# Designing a minibinder for a DUF6036 domain-containing protein

The target is a DUF6036 domain-containing protein from Actinomycetota.

Target sequence: MTFDPARVFATLERHGVDYVTIGAFAVIAHGYVRATADIDLVARQDRDNLERLAAAFAELRARRRGVDAHLLDIDPTDPDTLANGASFTLDTDAGPVDCLTDVPGADDYPSLRSRAVETTAAGVTIRVVGLADLIRMKRASGRPQDLRDIANLSPPPDSSP

Starting binder: MRDREAYIDGFLFAFKLVYPDITPETLERIEAALEQFLRDNPDIDDEDDFQRFFNRAFAEFRQ

Predicted structure:
């Protein structure tokens, strides 16, 4: 199976989705190349944005990750479903995508968005959470990988731009 | 553990993100090294060991 992050980000950008990348790809965007196999994002929760997000998820053929025995009527391509304020863990044709809410250590979306930075990879623009916000979220989560990410994002103080 | 080949795909994209002028030839060499590592370590799923190997491979390709 392939994981195609460029396709995920390009699709989000093409649909004009207002989002911020968090998690491992945010760590990577701030300069620490590490292994990851999924994309974590937060999205603006206004209805117009959730409609754009649903359209992007429909193009990627997103479906809720889970065993086939789960017959829940949860459709991540339906804006009404996305508007429920829940986090969604999805499989897509381009790989796994997690759309998260209530992330520990995260400020409200407008604040995260205002400090977000943009970068480009493979011709695709990617919006990424700011470094300080990323570190706060990883400290709040506190898992071993999160602490390792903090250590690798915190070079000697005089070398950090 | 997720699909090990998806980790290769994500890692190669991560190189493009951090090093936007990386050449396709260098990416192909990194991919080959990662694939060989996975073949040599079929039951490893410790991300620390994976990260250490990837960091060494990266240092070698930086010259």

All structures and binding effects here are predicted by computation, and none is measured in a laboratory.

## The first helix and its neighbors

What do the binder mutations R2Y, L17I and F50V do to the starting design, our initial reference? Loop residue R2 forms a salt bridge with target D38, near the like-charged R65. L17, in helix 1, rests on target I28, A29, T119 and A121, while F50, in helix 3, has no lasting contact.

Prediction: The calculation favors this mutant, which becomes the reference. I17 trades target T119 for the hydrophobic F25 and I126, while Y2 and V50 make no stable contact. A branched side chain may fit this nonpolar patch better, though no mutation is tested alone.

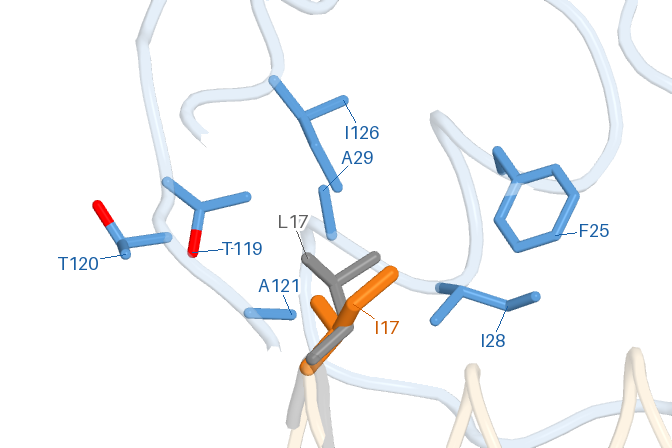
L17I, with the old side chain gray, the new one orange, and target residues including F25, I28 and I126 blue. These views use one predicted model apiece and draw its polar contacts as dashes; only those that persist from model to model count as bonds in the text.

How do A6E, F11L and F13I, all in helix 1, fare? A6 grazes target F3, T36 and A37, and F11 lies along target V33, R34 and A35. F13 nestles among target P5, A6, F9, F25, A121 and I126.

Prediction: The mutant comes out behind, and the binder shifts. E6 meets target A37, L11 loses A35, and I13 reaches only F3 and P5. Isoleucine is probably too small to replace the ring in that pocket.

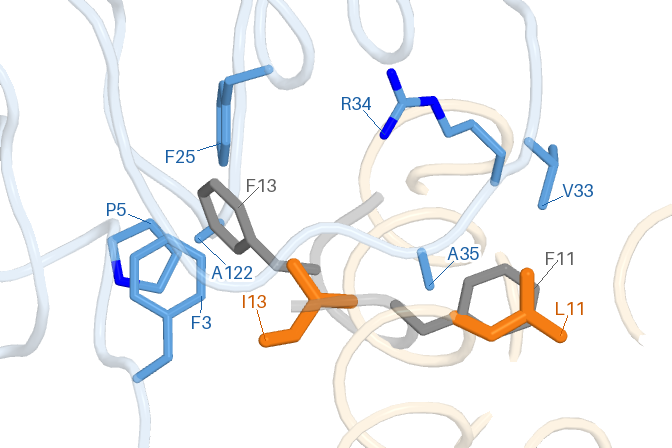
F13I and F11L near target F3, P5, F25 and V33 to A35.

What about D9N in helix 1 with N55D in helix 3? D9 lies against target F3 and hydrogen-bonds to its backbone. N55 hydrogen-bonds to target Y32 and leans on R34.

Prediction: The calculation sees little difference, so the reference stays. N9 keeps the backbone bond, while D55 only brushes target Y32. The two effects could be small or could cancel.

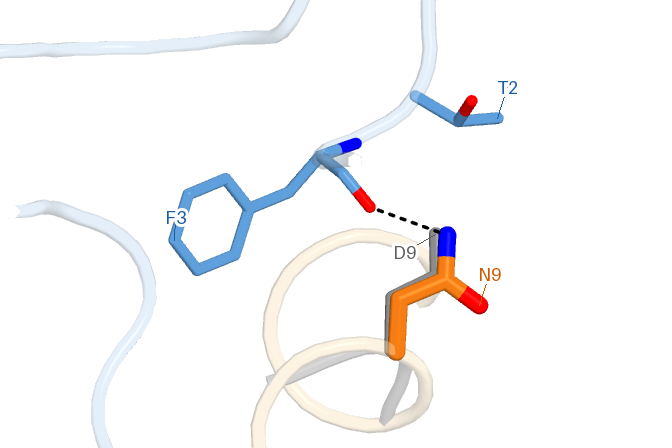
D9N beside target T2 and F3.

Suppose N55D comes with G10A and F15H in helix 1 instead? N55 again contacts target Y32 and R34, G10 skims target F3, F25 and T36, and F15 covers target V33.

Prediction: This combination is disfavored by the calculation. A10 presses on target F3 and T36, H15 stays on V33, and D55 loses the Y32 bond. That loss also occurs in the previous mutant, so crowding at position 10 or polarity at 15 may contribute.

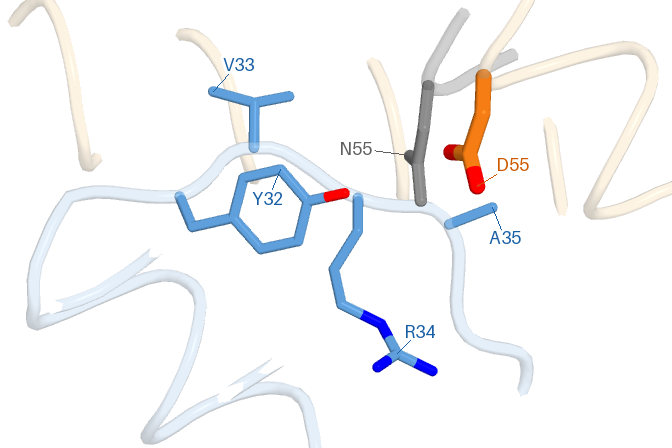
N55D beside target Y32 to A35.

What happens with R4P, at the start of helix 1, where the arginine has no lasting target contact?

Prediction: R4P comes out ahead and joins the reference. P4 makes no stable contact either, though binder Q51 now meets target R34. Proline often suits the first turn of a helix and may steady this one.

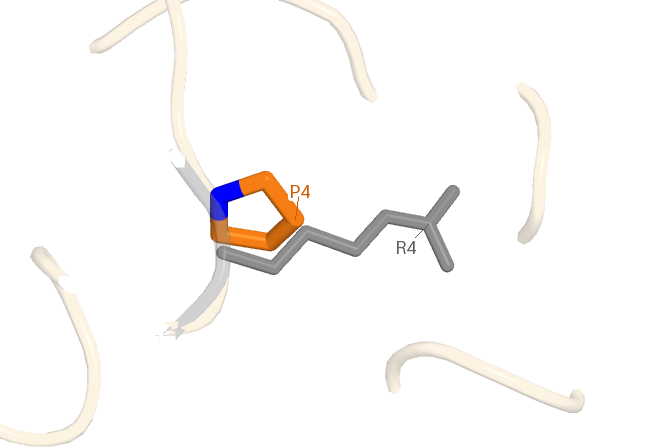
R4P, with no target residue close enough to draw.

## Around the target's V33 to A35 loop and N-terminus

How does F54I fare in helix 3, where the ring rests on target A35?

Prediction: The calculation disfavors it. I54 still touches target A35, and binder F58 gains V33, so the contacts do not explain the result. The larger ring may support the binder's own core.

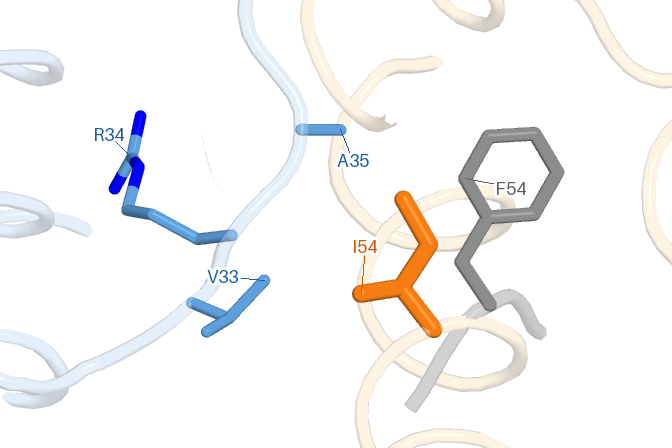
F54I near target V33, R34 and A35.

What does E5Q do in helix 1, where the glutamate just reaches target T2?

Prediction: The mutant is about level with the reference and is not kept. Q5 settles against target T2, and binder D3 hydrogen-bonds to that threonine. Added contacts at this edge apparently count for little.

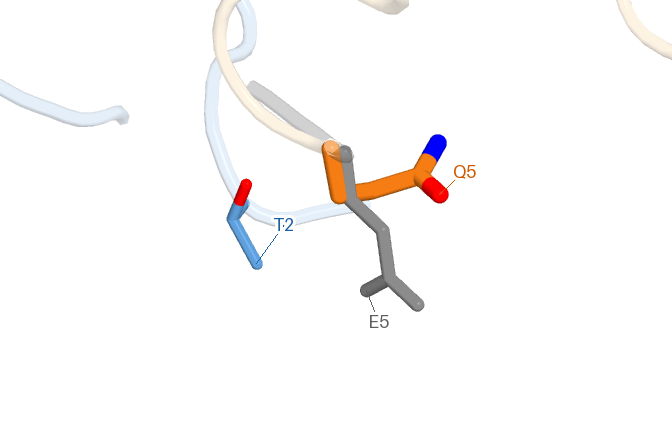
E5Q beside target T2.

Where do F15L, I17S and F54Y lead? F15 sits on target V33 and F54 on target A35, while I17 fills the patch of target F25, I28, A29, A121 and I126.

Prediction: This mutant comes out far behind. L15 and Y54 keep their partners, but S17 only grazes target I28 and A121. A small polar side chain leaving that hydrophobic patch unfilled is the likeliest cause, although the other mutations may share the blame.

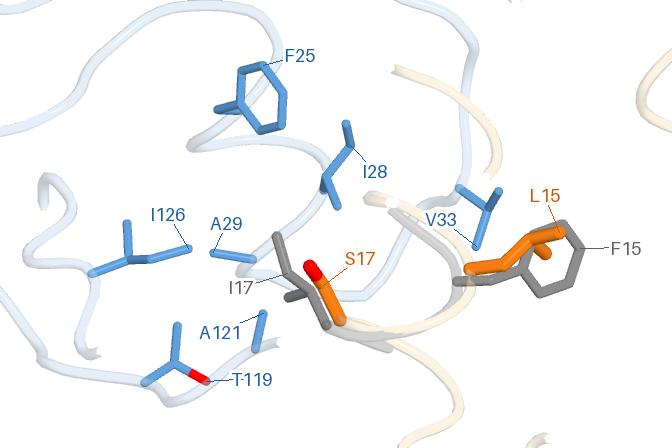
I17S and F15L near target F25, I28, V33, A121 and I126.

What about shortening an amide in helix 3 with Q51N? Q51 touches target R34 and A35 and hydrogen-bonds to the A35 backbone.

Prediction: The calculation has no clear preference, and Q51 stays. N51 makes the same contacts, suggesting that either amide can reach the loop.

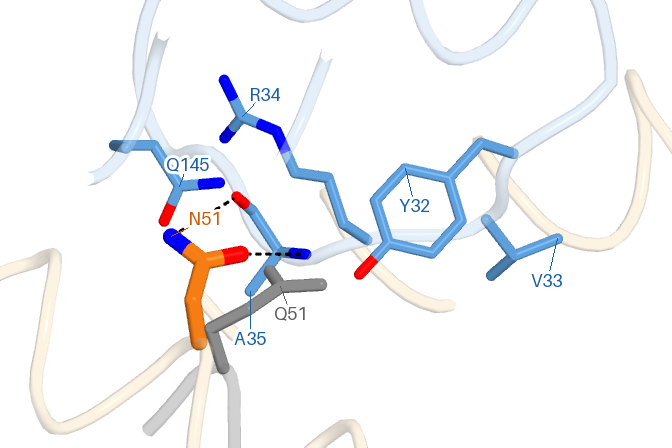
Q51N near target R34 and A35.

How does helix 1 respond to A6H and F11E? Binder A6 has a backbone hydrogen bond to target T2, and F11 spans target V33, R34 and A35.

Prediction: The pair is favored by the calculation and carried forward. H6 lies against target M1 and hydrogen-bonds to its backbone, and also pairs backbone to backbone with F3. E11 touches target A35 and bonds to the T36 backbone, while binder Y7 moves toward target M1 and F3. Exposed backbone plausibly welcomes polar partners, but the credit cannot be divided.

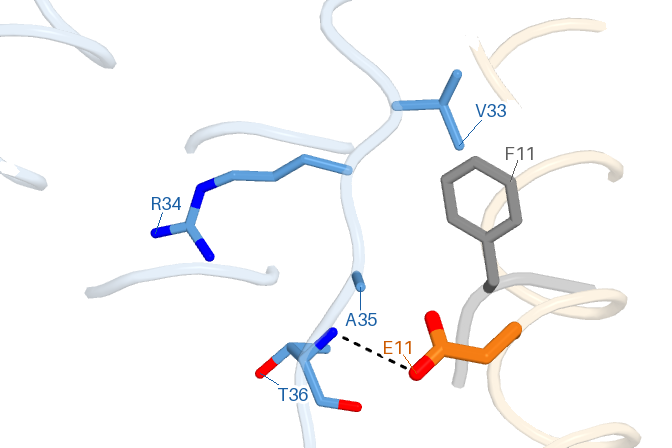
F11E beside target V33 to T36.

What follows from D9A and F13Y? D9 now barely reaches target F3, and F13 occupies its pocket of target P5, A6, F9, F25, A121 and I126.

Prediction: The mutant falls behind the reference. A9 touches target F3 and Y13 keeps the pocket contacts, but the binder shifts and its H6 and Y7 no longer pack against target M1. The added hydroxyl may fit poorly in so nonpolar a pocket.

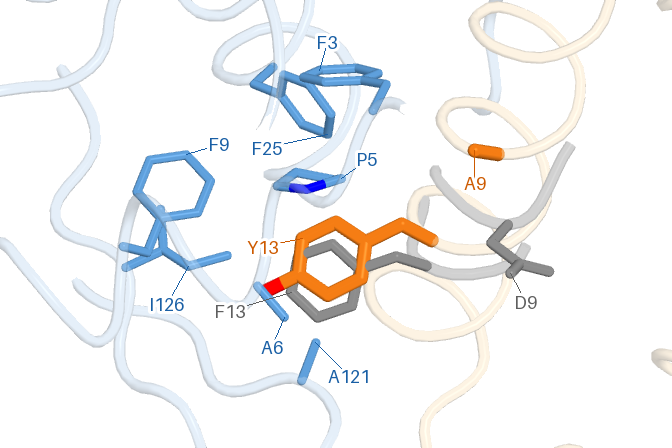
F13Y and D9A among target F3, P5, F9, F25 and I126.

What does R62Y do in the binder's tail? R62 lies across target Y32 and V33 and hydrogen-bonds to the V33 backbone.

Prediction: The calculation disfavors the tyrosine. Y62 holds no stable contact, and the binder's contacts at the target's N-terminus rearrange. Arginine's reach and hydrogen-bond donors probably suit this loop better.

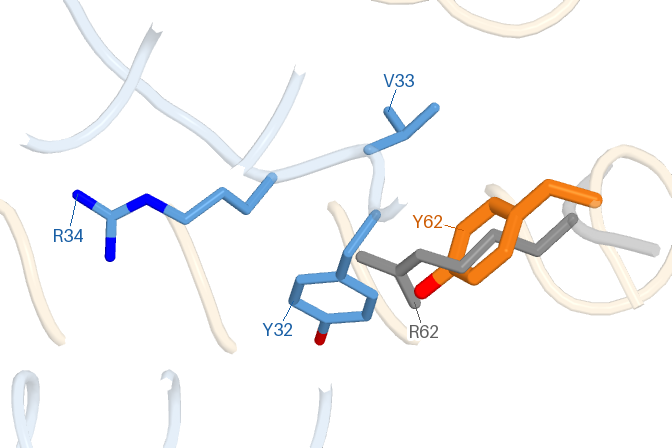
R62Y near target Y32, V33 and R34.

## The interface rim and the supporting helices

How does D9N fare alongside E25A in helix 2 and A57I in helix 3? D9 grazes target F3, and the other two have no lasting target contact.

Prediction: The trio comes out ahead and becomes the reference. N9 touches target T2 and hydrogen-bonds to the F3 backbone, and binder Y7 gains target P96. A25 and I57 remain off the interface but might stabilize the fold. D9N brought no gain with N55D, so its own share is uncertain.

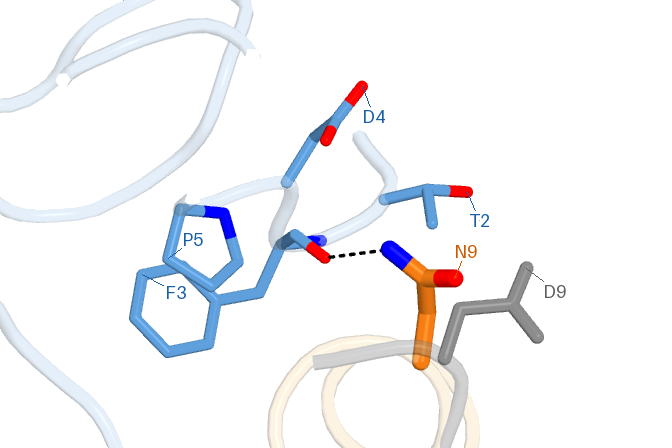
D9N beside target T2 to P5.

What about D46T, at a binder loop position with no steady hold on the target?

Prediction: The calculation rates the two about equal, and D46 stays. T46 also remains off the interface, which may explain the indifference.

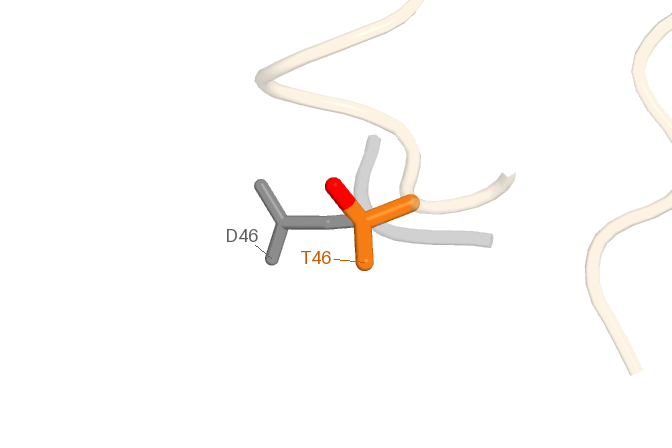
D46T, with no target residue near enough to show.

What if N55D is paired with R29K in helix 2? R29 makes no stable target contact, while N55 now leans on target R34 and hydrogen-bonds to the A35 backbone.

Prediction: The calculation strongly disfavors the pair. K29 stays off the interface, D55 bonds to target Y32 instead, and binder Y7 loses target M1 and F3. Aspartate lacks asparagine's hydrogen-bond donor, which may matter more now that position 55 faces backbone, though R29K could contribute.

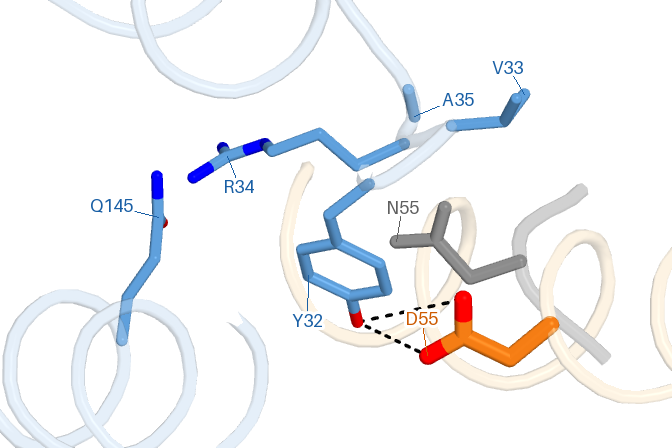
N55D near target Y32, R34 and A35.

How do K16M, I44V and F58I fare together? K16, in helix 1, skims target A121 and A122, and loop residue I44 has no lasting contact. F58, in helix 3, covers target R34 and A35.

Prediction: The mutant lands far behind. M16 touches target A122, V44 stays clear, and I58 meets only V33. Binder Y7 loses target M1, F3 and P96. Removing the ring may loosen the hold on the loop, and the smaller valine may weaken the fold.

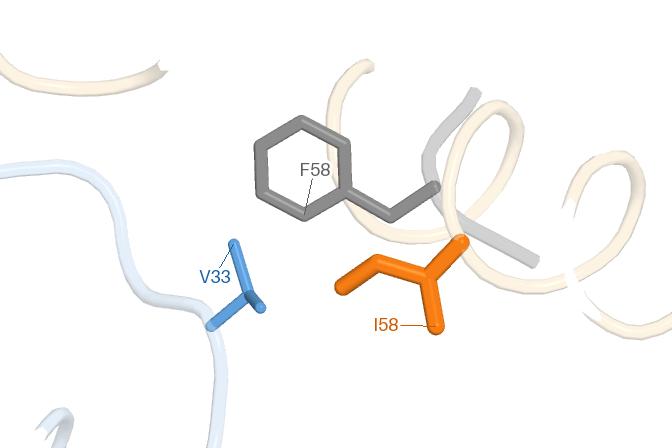
F58I near target V33, with the old binder overlaid on the new pose.

What does F58I do when paired with L38F in helix 2? F58 starts on target R34 and A35, and L38 has no steady target partner.

Prediction: This mutant is disfavored by the calculation. F38 makes no stable contact, and I58 again meets only target V33. Binder Y2 gains target A37 and D38, but Y7 loses M1 and F3. The recurring pattern suggests that the ring at 58 matters, although F58I is never tested alone.

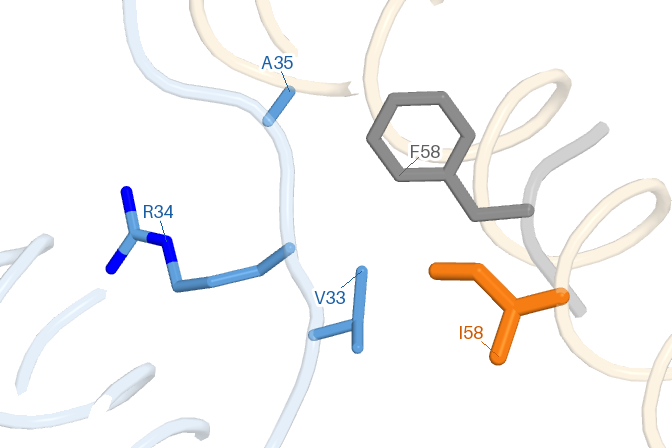
F58I near target V33, R34 and A35.

## What the target wants

The best design is the reference that adds D9N, E25A and A57I to the retained R2Y, L17I, F50V, R4P, A6H and F11E. It comes out far ahead of the start in the prediction, with a confidently modelled interface.

Final binder: MYDPEHYINGELFAFKIVYPDITPATLERIEAALEQFLRDNPDIDDEDDVQRFFNRIFAEFRQ

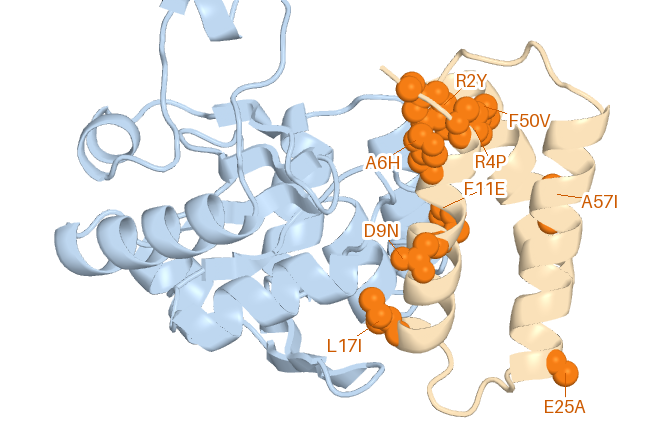
The final complex, with the target pale blue, the binder pale orange and side chains that differ from the start as orange spheres.

The predictions favor a hydrophobic center on helix 1. Binder F13 fills the pocket around target F9, F25 and I126, while I17, A14 and V18 gather around target I28, and F15 covers V33.

At the target's N-terminus, they favor designs with hydrogen-bonding side chains at binder H6 and N9, with Y7 packing alongside and P4 starting the helix. Along the target's Y32 to T36 loop, they favor backbone partners at binder E11, N55 and R62, phenylalanines at 54 and 58, and either amide at 51.

Single mutations argue against isoleucine at binder position 54 and tyrosine at 62. With less certainty, combined mutations argue against isoleucine or tyrosine at 13, serine at 17, aspartate at 55 and isoleucine at 58.